# A Minibinder for a Megamonas Metallo-endopeptidase

The target was an ImmA/IrrE family metallo-endopeptidase from Megamonas, possibly a single domain of the protein.

Target sequence: MTDIKPISVPLSRAKIRELATIFRKVTNTEKTFYFDVLSFLELGMMTIDNQFEYIYLPKNEMKGYYGKACPEEHKIYIREDVYTGATKDIGRHRFTIMHEIAHYFLHKKENLILARLSKDEKIPKYQDVEWQANTLAAEVLAYAPLIKNCTIKEIAHKCAVSYQVARIQLKSI

The 63-residue starting binder: MRRPIHLLPEAEREELAFEYALRAGPEFRAALRRAGATNYEEAPPVVDREFERRMRRVLGLPV

The site was largely helical. It included a hydrophobic patch around target L19, I22, F23 and V26, a stretch from L38 to I48, and the strand residues Y54 and Y56. All structures and binding changes described here were computed rather than measured. Each step mutated the binder and was compared with the parent sequence, the best design up to that point.

## The amino-terminal loop and first helices

The first step, R2->N, brought a large predicted regression from the parent sequence. Binder R2 had lain against target L38 and T87, hydrogen-bonded to S39 and formed a salt bridge with E42. The variant could not be placed reliably, perhaps because short, neutral asparagine supplies neither the reach nor the charge.

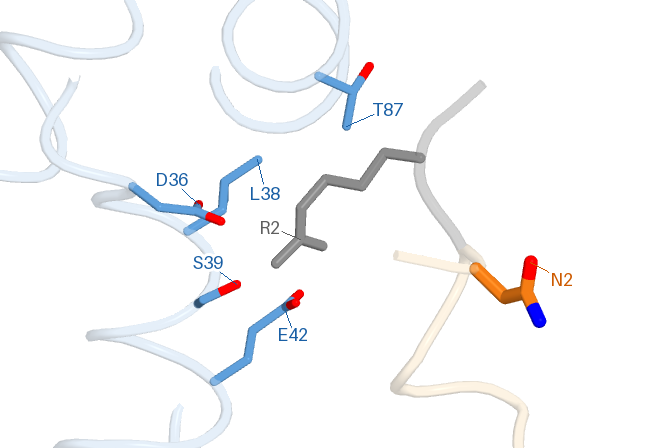
R2->N overlaid on the parent pose near target L38, S39, E42 and T87, with the old side chain gray, the new one orange and target residues blue. These views use one predicted model apiece and draw its polar contacts as dashes; the discussion ignores those that don't recur across predictions.

When the binder carried A17->P/F28->I, predicted affinity fell steeply, and no dependable pose emerged. A17 had rested on target L43 and M46, while F28 only grazed T47. Proline may have disrupted helix 1, although the mutations were not separated.

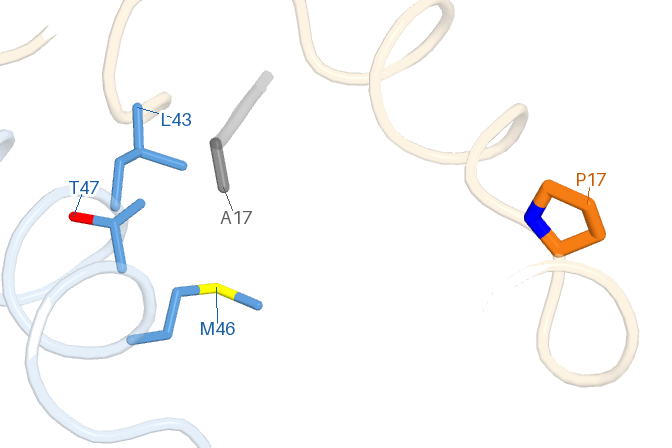
A17->P overlaid on the parent pose beside target L43, M46 and T47.

## Helix 3 and the loops

With V47->Q/F51->I, the modelled complex was far less stable and its arrangement uncertain. V47 had touched target I48 and N50, and F51 had nestled among I22, F23, V26, I48 and F105. Losing the ring plausibly left a cavity, but the polar glutamine could also have contributed.

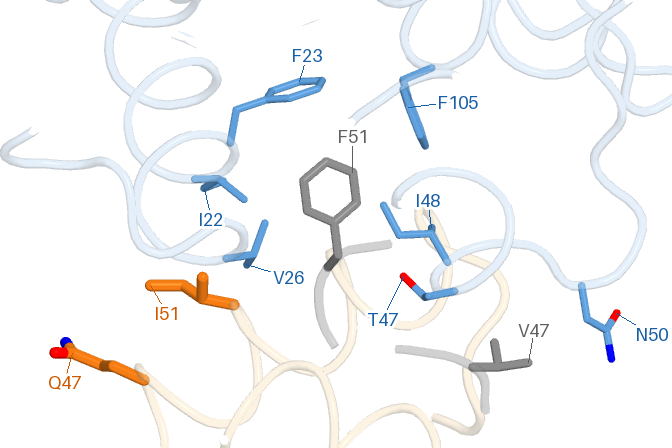
V47->Q/F51->I overlaid on the parent pose among target I22, F23, V26, I48, N50 and F105.

E52->A likely made a much looser binder. E52 had formed a salt bridge with target K108, which alanine cannot do. The lost charge pair was a reasonable explanation, though the variant's placement was too uncertain to confirm it.

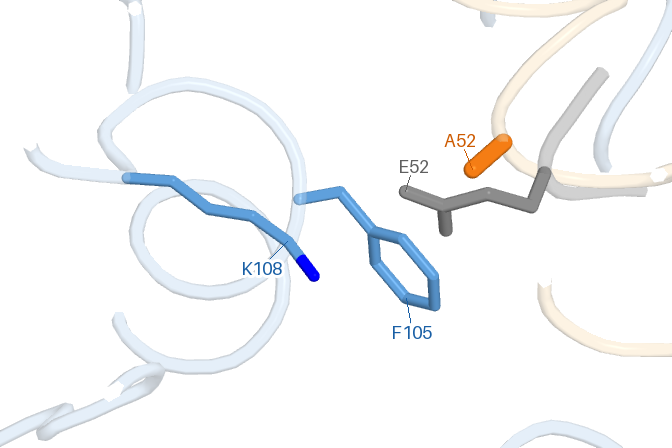
E52->A near target F105 and K108.

For A24->V/M55->R, predicted binding worsened greatly, leaving no credible pose. A24 had skimmed target V26, T27 and N28, and M55 had lain against L19, I22 and F23. A charge in that hydrophobic patch was probably costly, though valine may also have strained the binder's loop.

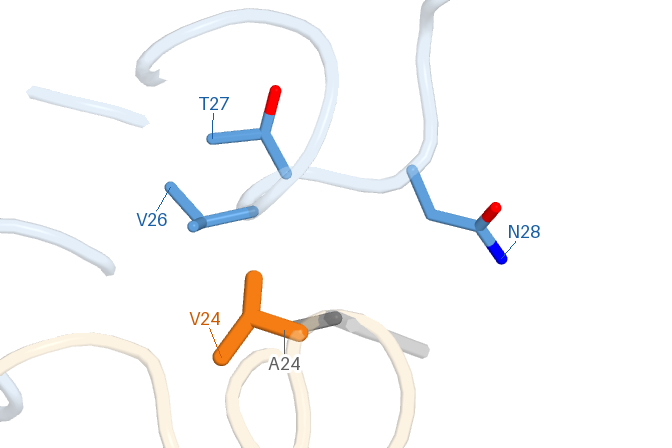
A24->V beside target V26, T27 and N28.

R56->H was a large predicted setback, with the binder's position unresolved. R56 had paired with target E110. Histidine, shorter and mostly uncharged at neutral pH, was presumably a poor partner for that carboxylate.

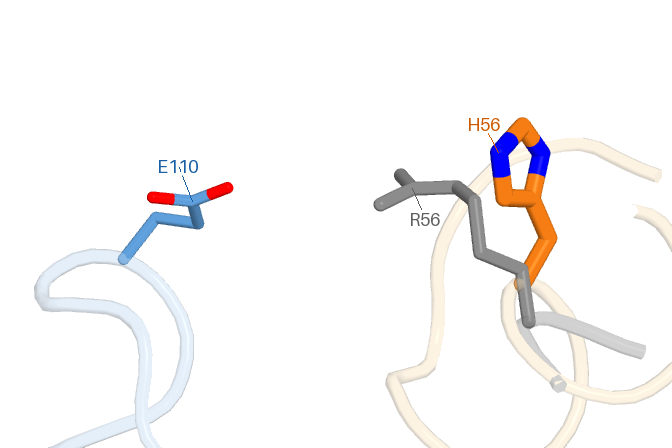
R56->H near target E110.

Once the binder carried H6->Q, its computed affinity dropped sharply. H6 had sat against target Y54, Y56 and Y83. The variant had no trustworthy pose, but the result suggested that these tyrosines suited a flat ring better than a flexible amide.

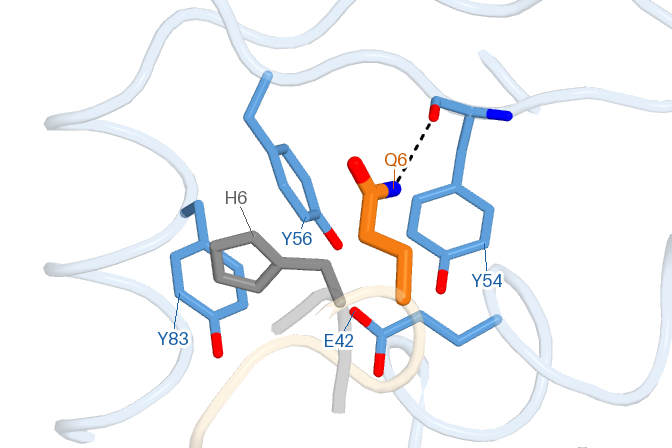
H6->Q among target E42, Y54, Y56 and Y83.

Given R2->I/M55->I, the complex was predicted to be less stable. I2 kept no steady target contact, forfeiting arginine's hydrogen bond and salt bridge. I55 touched target F105 instead of L19, I22 and F23, perhaps because a branched side chain could not follow methionine's path. Either change could have accounted for the decline.

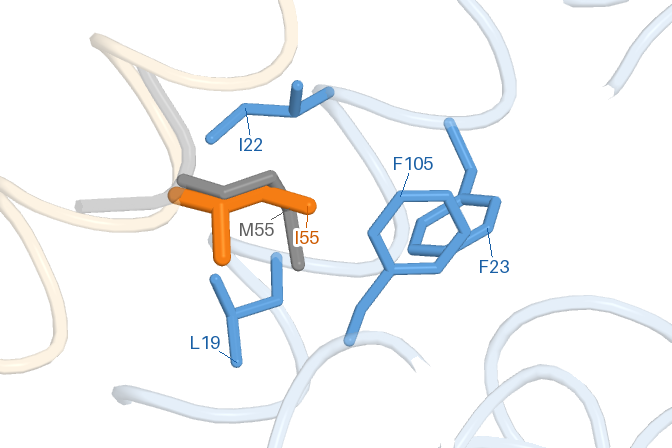
M55->I near target L19, I22, F23 and F105.

R2->I/H6->Y probably loosened binding severely and gave no reliable pose. It replaced both the arginine paired with target E42 and the histidine against the tyrosines. Since I2 had allowed a defined pose in the preceding step, the larger ring at position 6 was suspect, though never tested alone.

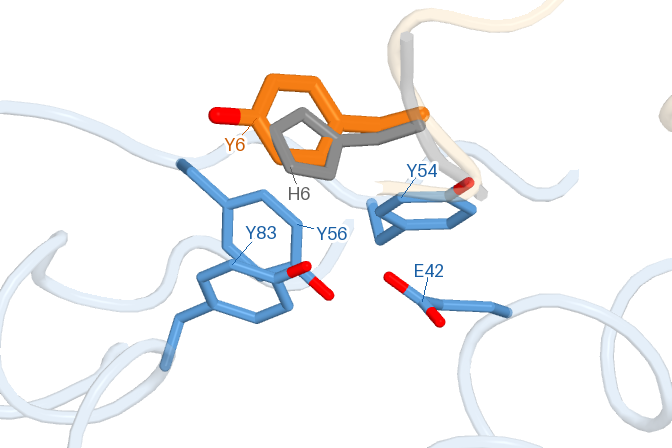
H6->Y among target E42, Y54, Y56 and Y83.

## Around helices 1 and 2

Under R13->E/A24->H, modelled binding deteriorated greatly, and the binder could not be positioned with confidence. R13 had only brushed target L43 and Y54, and A24 the V26–N28 segment. These light contacts explained little; charge reversal or added loop bulk could have been responsible.

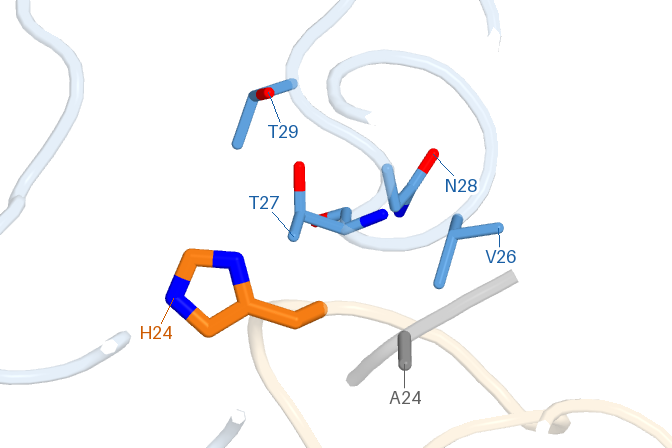
A24->H beside target V26, T27, N28 and T29.

A24->G/F28->I yielded a large predicted improvement and became the parent sequence. G24 still only skimmed target V26–N28, while I28 settled against V26 in place of phenylalanine's glancing contact with T47. Elsewhere, binder Y20 reached target T27, Y40 hydrogen-bonded to the backbone of M46, and P44 met T47. Binder R23 lost its backbone hydrogen bond to N28, and V47 left N50.

Glycine's flexibility and the smaller residue at 28 may together have let the binder reseat, but neither could be credited alone. F28->I had also appeared in the unfavorable pair with A17->P, so its value could not be read from one combination.

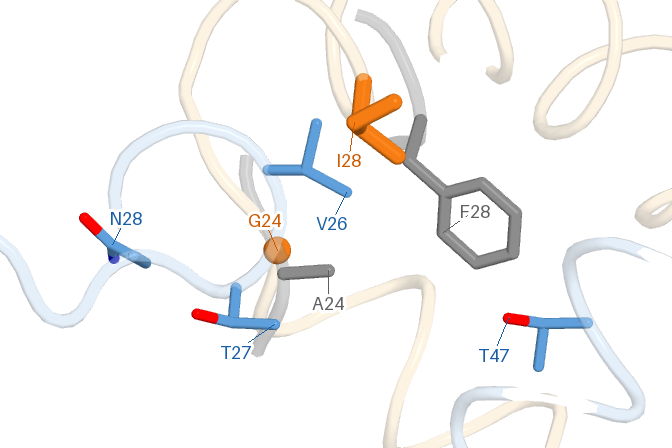
A24->G/F28->I near target V26, T27, N28 and T47.

With R13->T added to this parent, predicted affinity fell heavily. R13 had only grazed target L43, M46 and Y54, and T13 made no lasting contact. The pose shifted, separating binder A17 from L43, P44 from T47 and V58 from E18. Arginine may have supported the binder's own shape, a role its target contacts would not reveal.

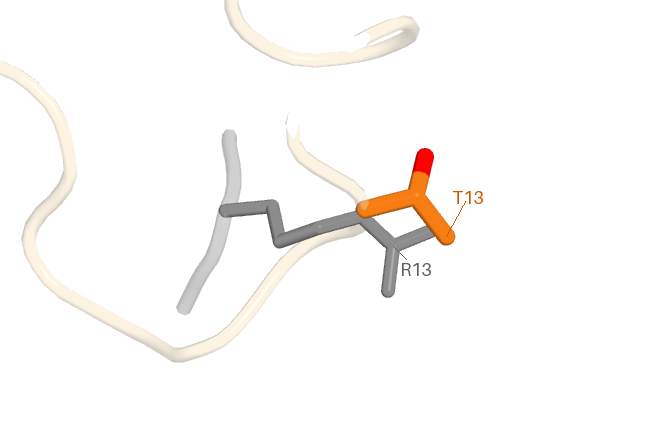
R13->T with the parent binder overlaid on the new pose, and no target residue close enough to draw.

After I28->L/L59->F, the computed complex was much less stable and lacked a dependable arrangement. I28 had contacted target V26, and L59 had fitted against L11 and L19. Both replacements were hydrophobic, so altered shape or size was the likelier problem, at either position.

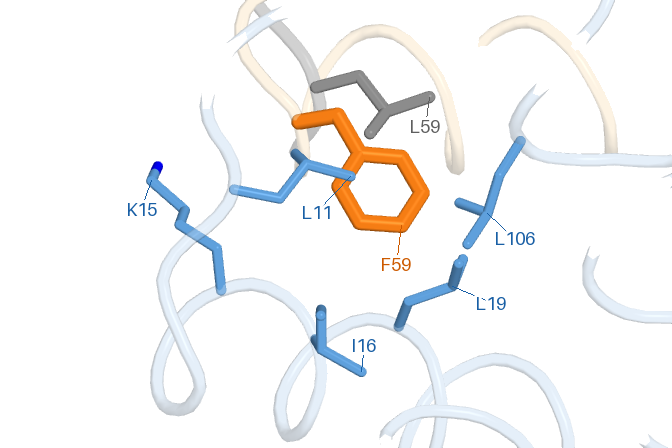
L59->F near target L11, K15, I16, L19 and L106.

G24->W was expected to make a far looser binder. Where glycine had made little contact, tryptophan pressed against target V26, T27, F40, G44 and I48. Binder R23 regained its backbone bond to N28, but Y20 lost T27. Added contact was thus no guarantee of a better prediction: the indole may have disturbed the seating that glycine allowed.

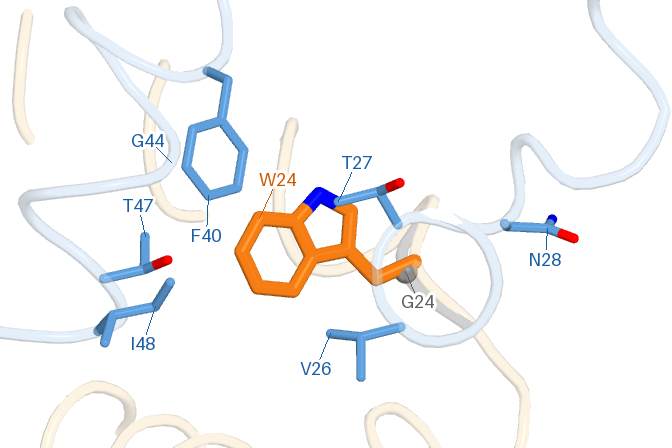
G24->W among target V26, T27, F40, G44 and I48.

## Along helices 1 and 3

For A21->L/V58->L, predicted binding worsened markedly. L21 retained alanine's contact with target T47, while L58 kept E18 and L19 and exchanged K15 for I22. Binder R23 recovered its bond to N28 and Y40 met T47, but P44 lost T47 and L59 lost L19. One or both larger side chains may have nudged the helices out of place.

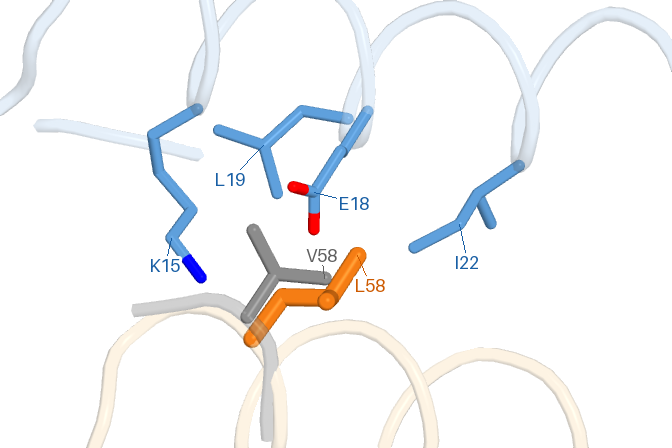
V58->L beside target K15, E18, L19 and I22.

L16->F produced a large computed regression. Both leucine and phenylalanine lay against target L43, so the contacts did not explain the difference.

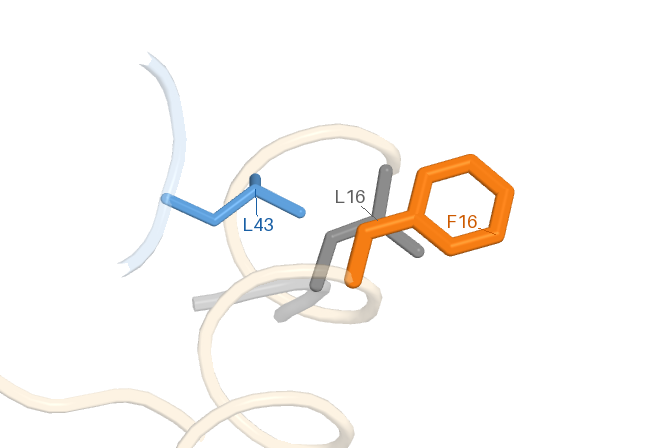
L16->F beside target L43.

When the binder carried P44->Q, its predicted affinity rose, and the mutation was kept. Q44 retained proline's contacts with target T47 and N50 and added a hydrogen bond to the T47 backbone. Binder D48 also formed a backbone-to-backbone bond with T47 and touched I48. Binder A17 lost target L43, A21 lost T47 and V47 lost I48. The new hydrogen bonding, including a donor that proline lacks, apparently outweighed those losses.

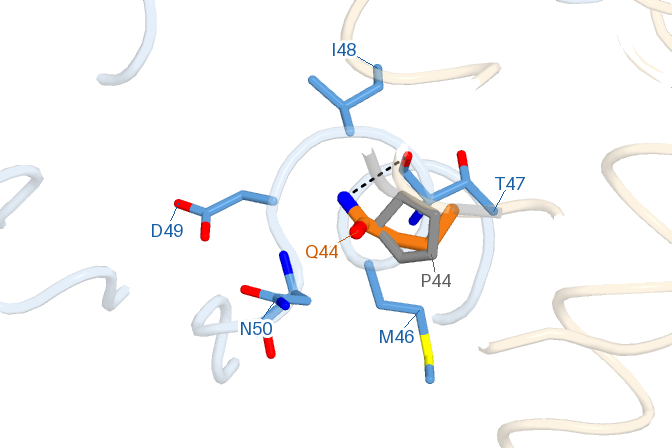
P44->Q near target M46, T47, I48, D49 and N50.

## The interface as a whole

The best design carried A24->G/F28->I/P44->Q. It was predicted to bind far better than the starting design, with a confidently modelled interface.

Final sequence: MRRPIHLLPEAEREELAFEYALRGGPEIRAALRRAGATNYEEAQPVVDREFERRMRRVLGLPV

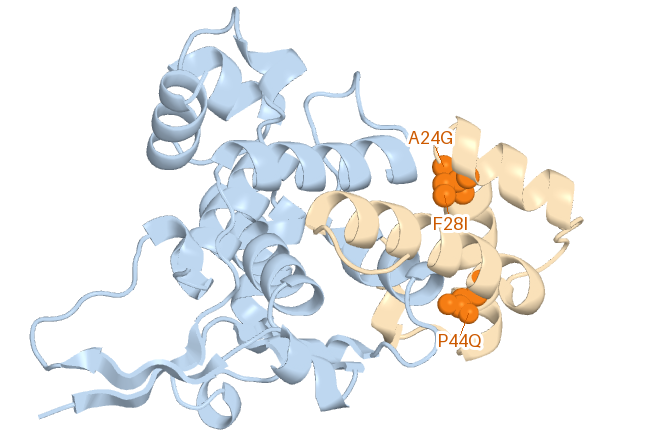
The final complex, with the target pale blue, the binder pale orange and side chains differing from the start shown as orange spheres.

The predictions favored hydrophobic binder residues F51, M55, V58 and L59 over the target's L19, I22 and F23 patch and its margins, with I5, L16, A17 and Y20 around target L43 and M46. At the amino terminus, they favored a long cation, R2, for target E42 and a compact ring, H6, for the tyrosines. They also favored glycine at binder position 24 together with isoleucine at 28, and hydrogen bonds from Y40, Q44 and D48 to the target's M46–T47 backbone.

The predictions argued against replacing binder R13, E52 or R56, although none was among the final design's main contacts. They disfavored extra bulk at 16 and 24 and, less certainly because the mutations came in pairs, enlargement at 21, 58 or 59, proline at 17, a smaller residue at 51 and charge at 55.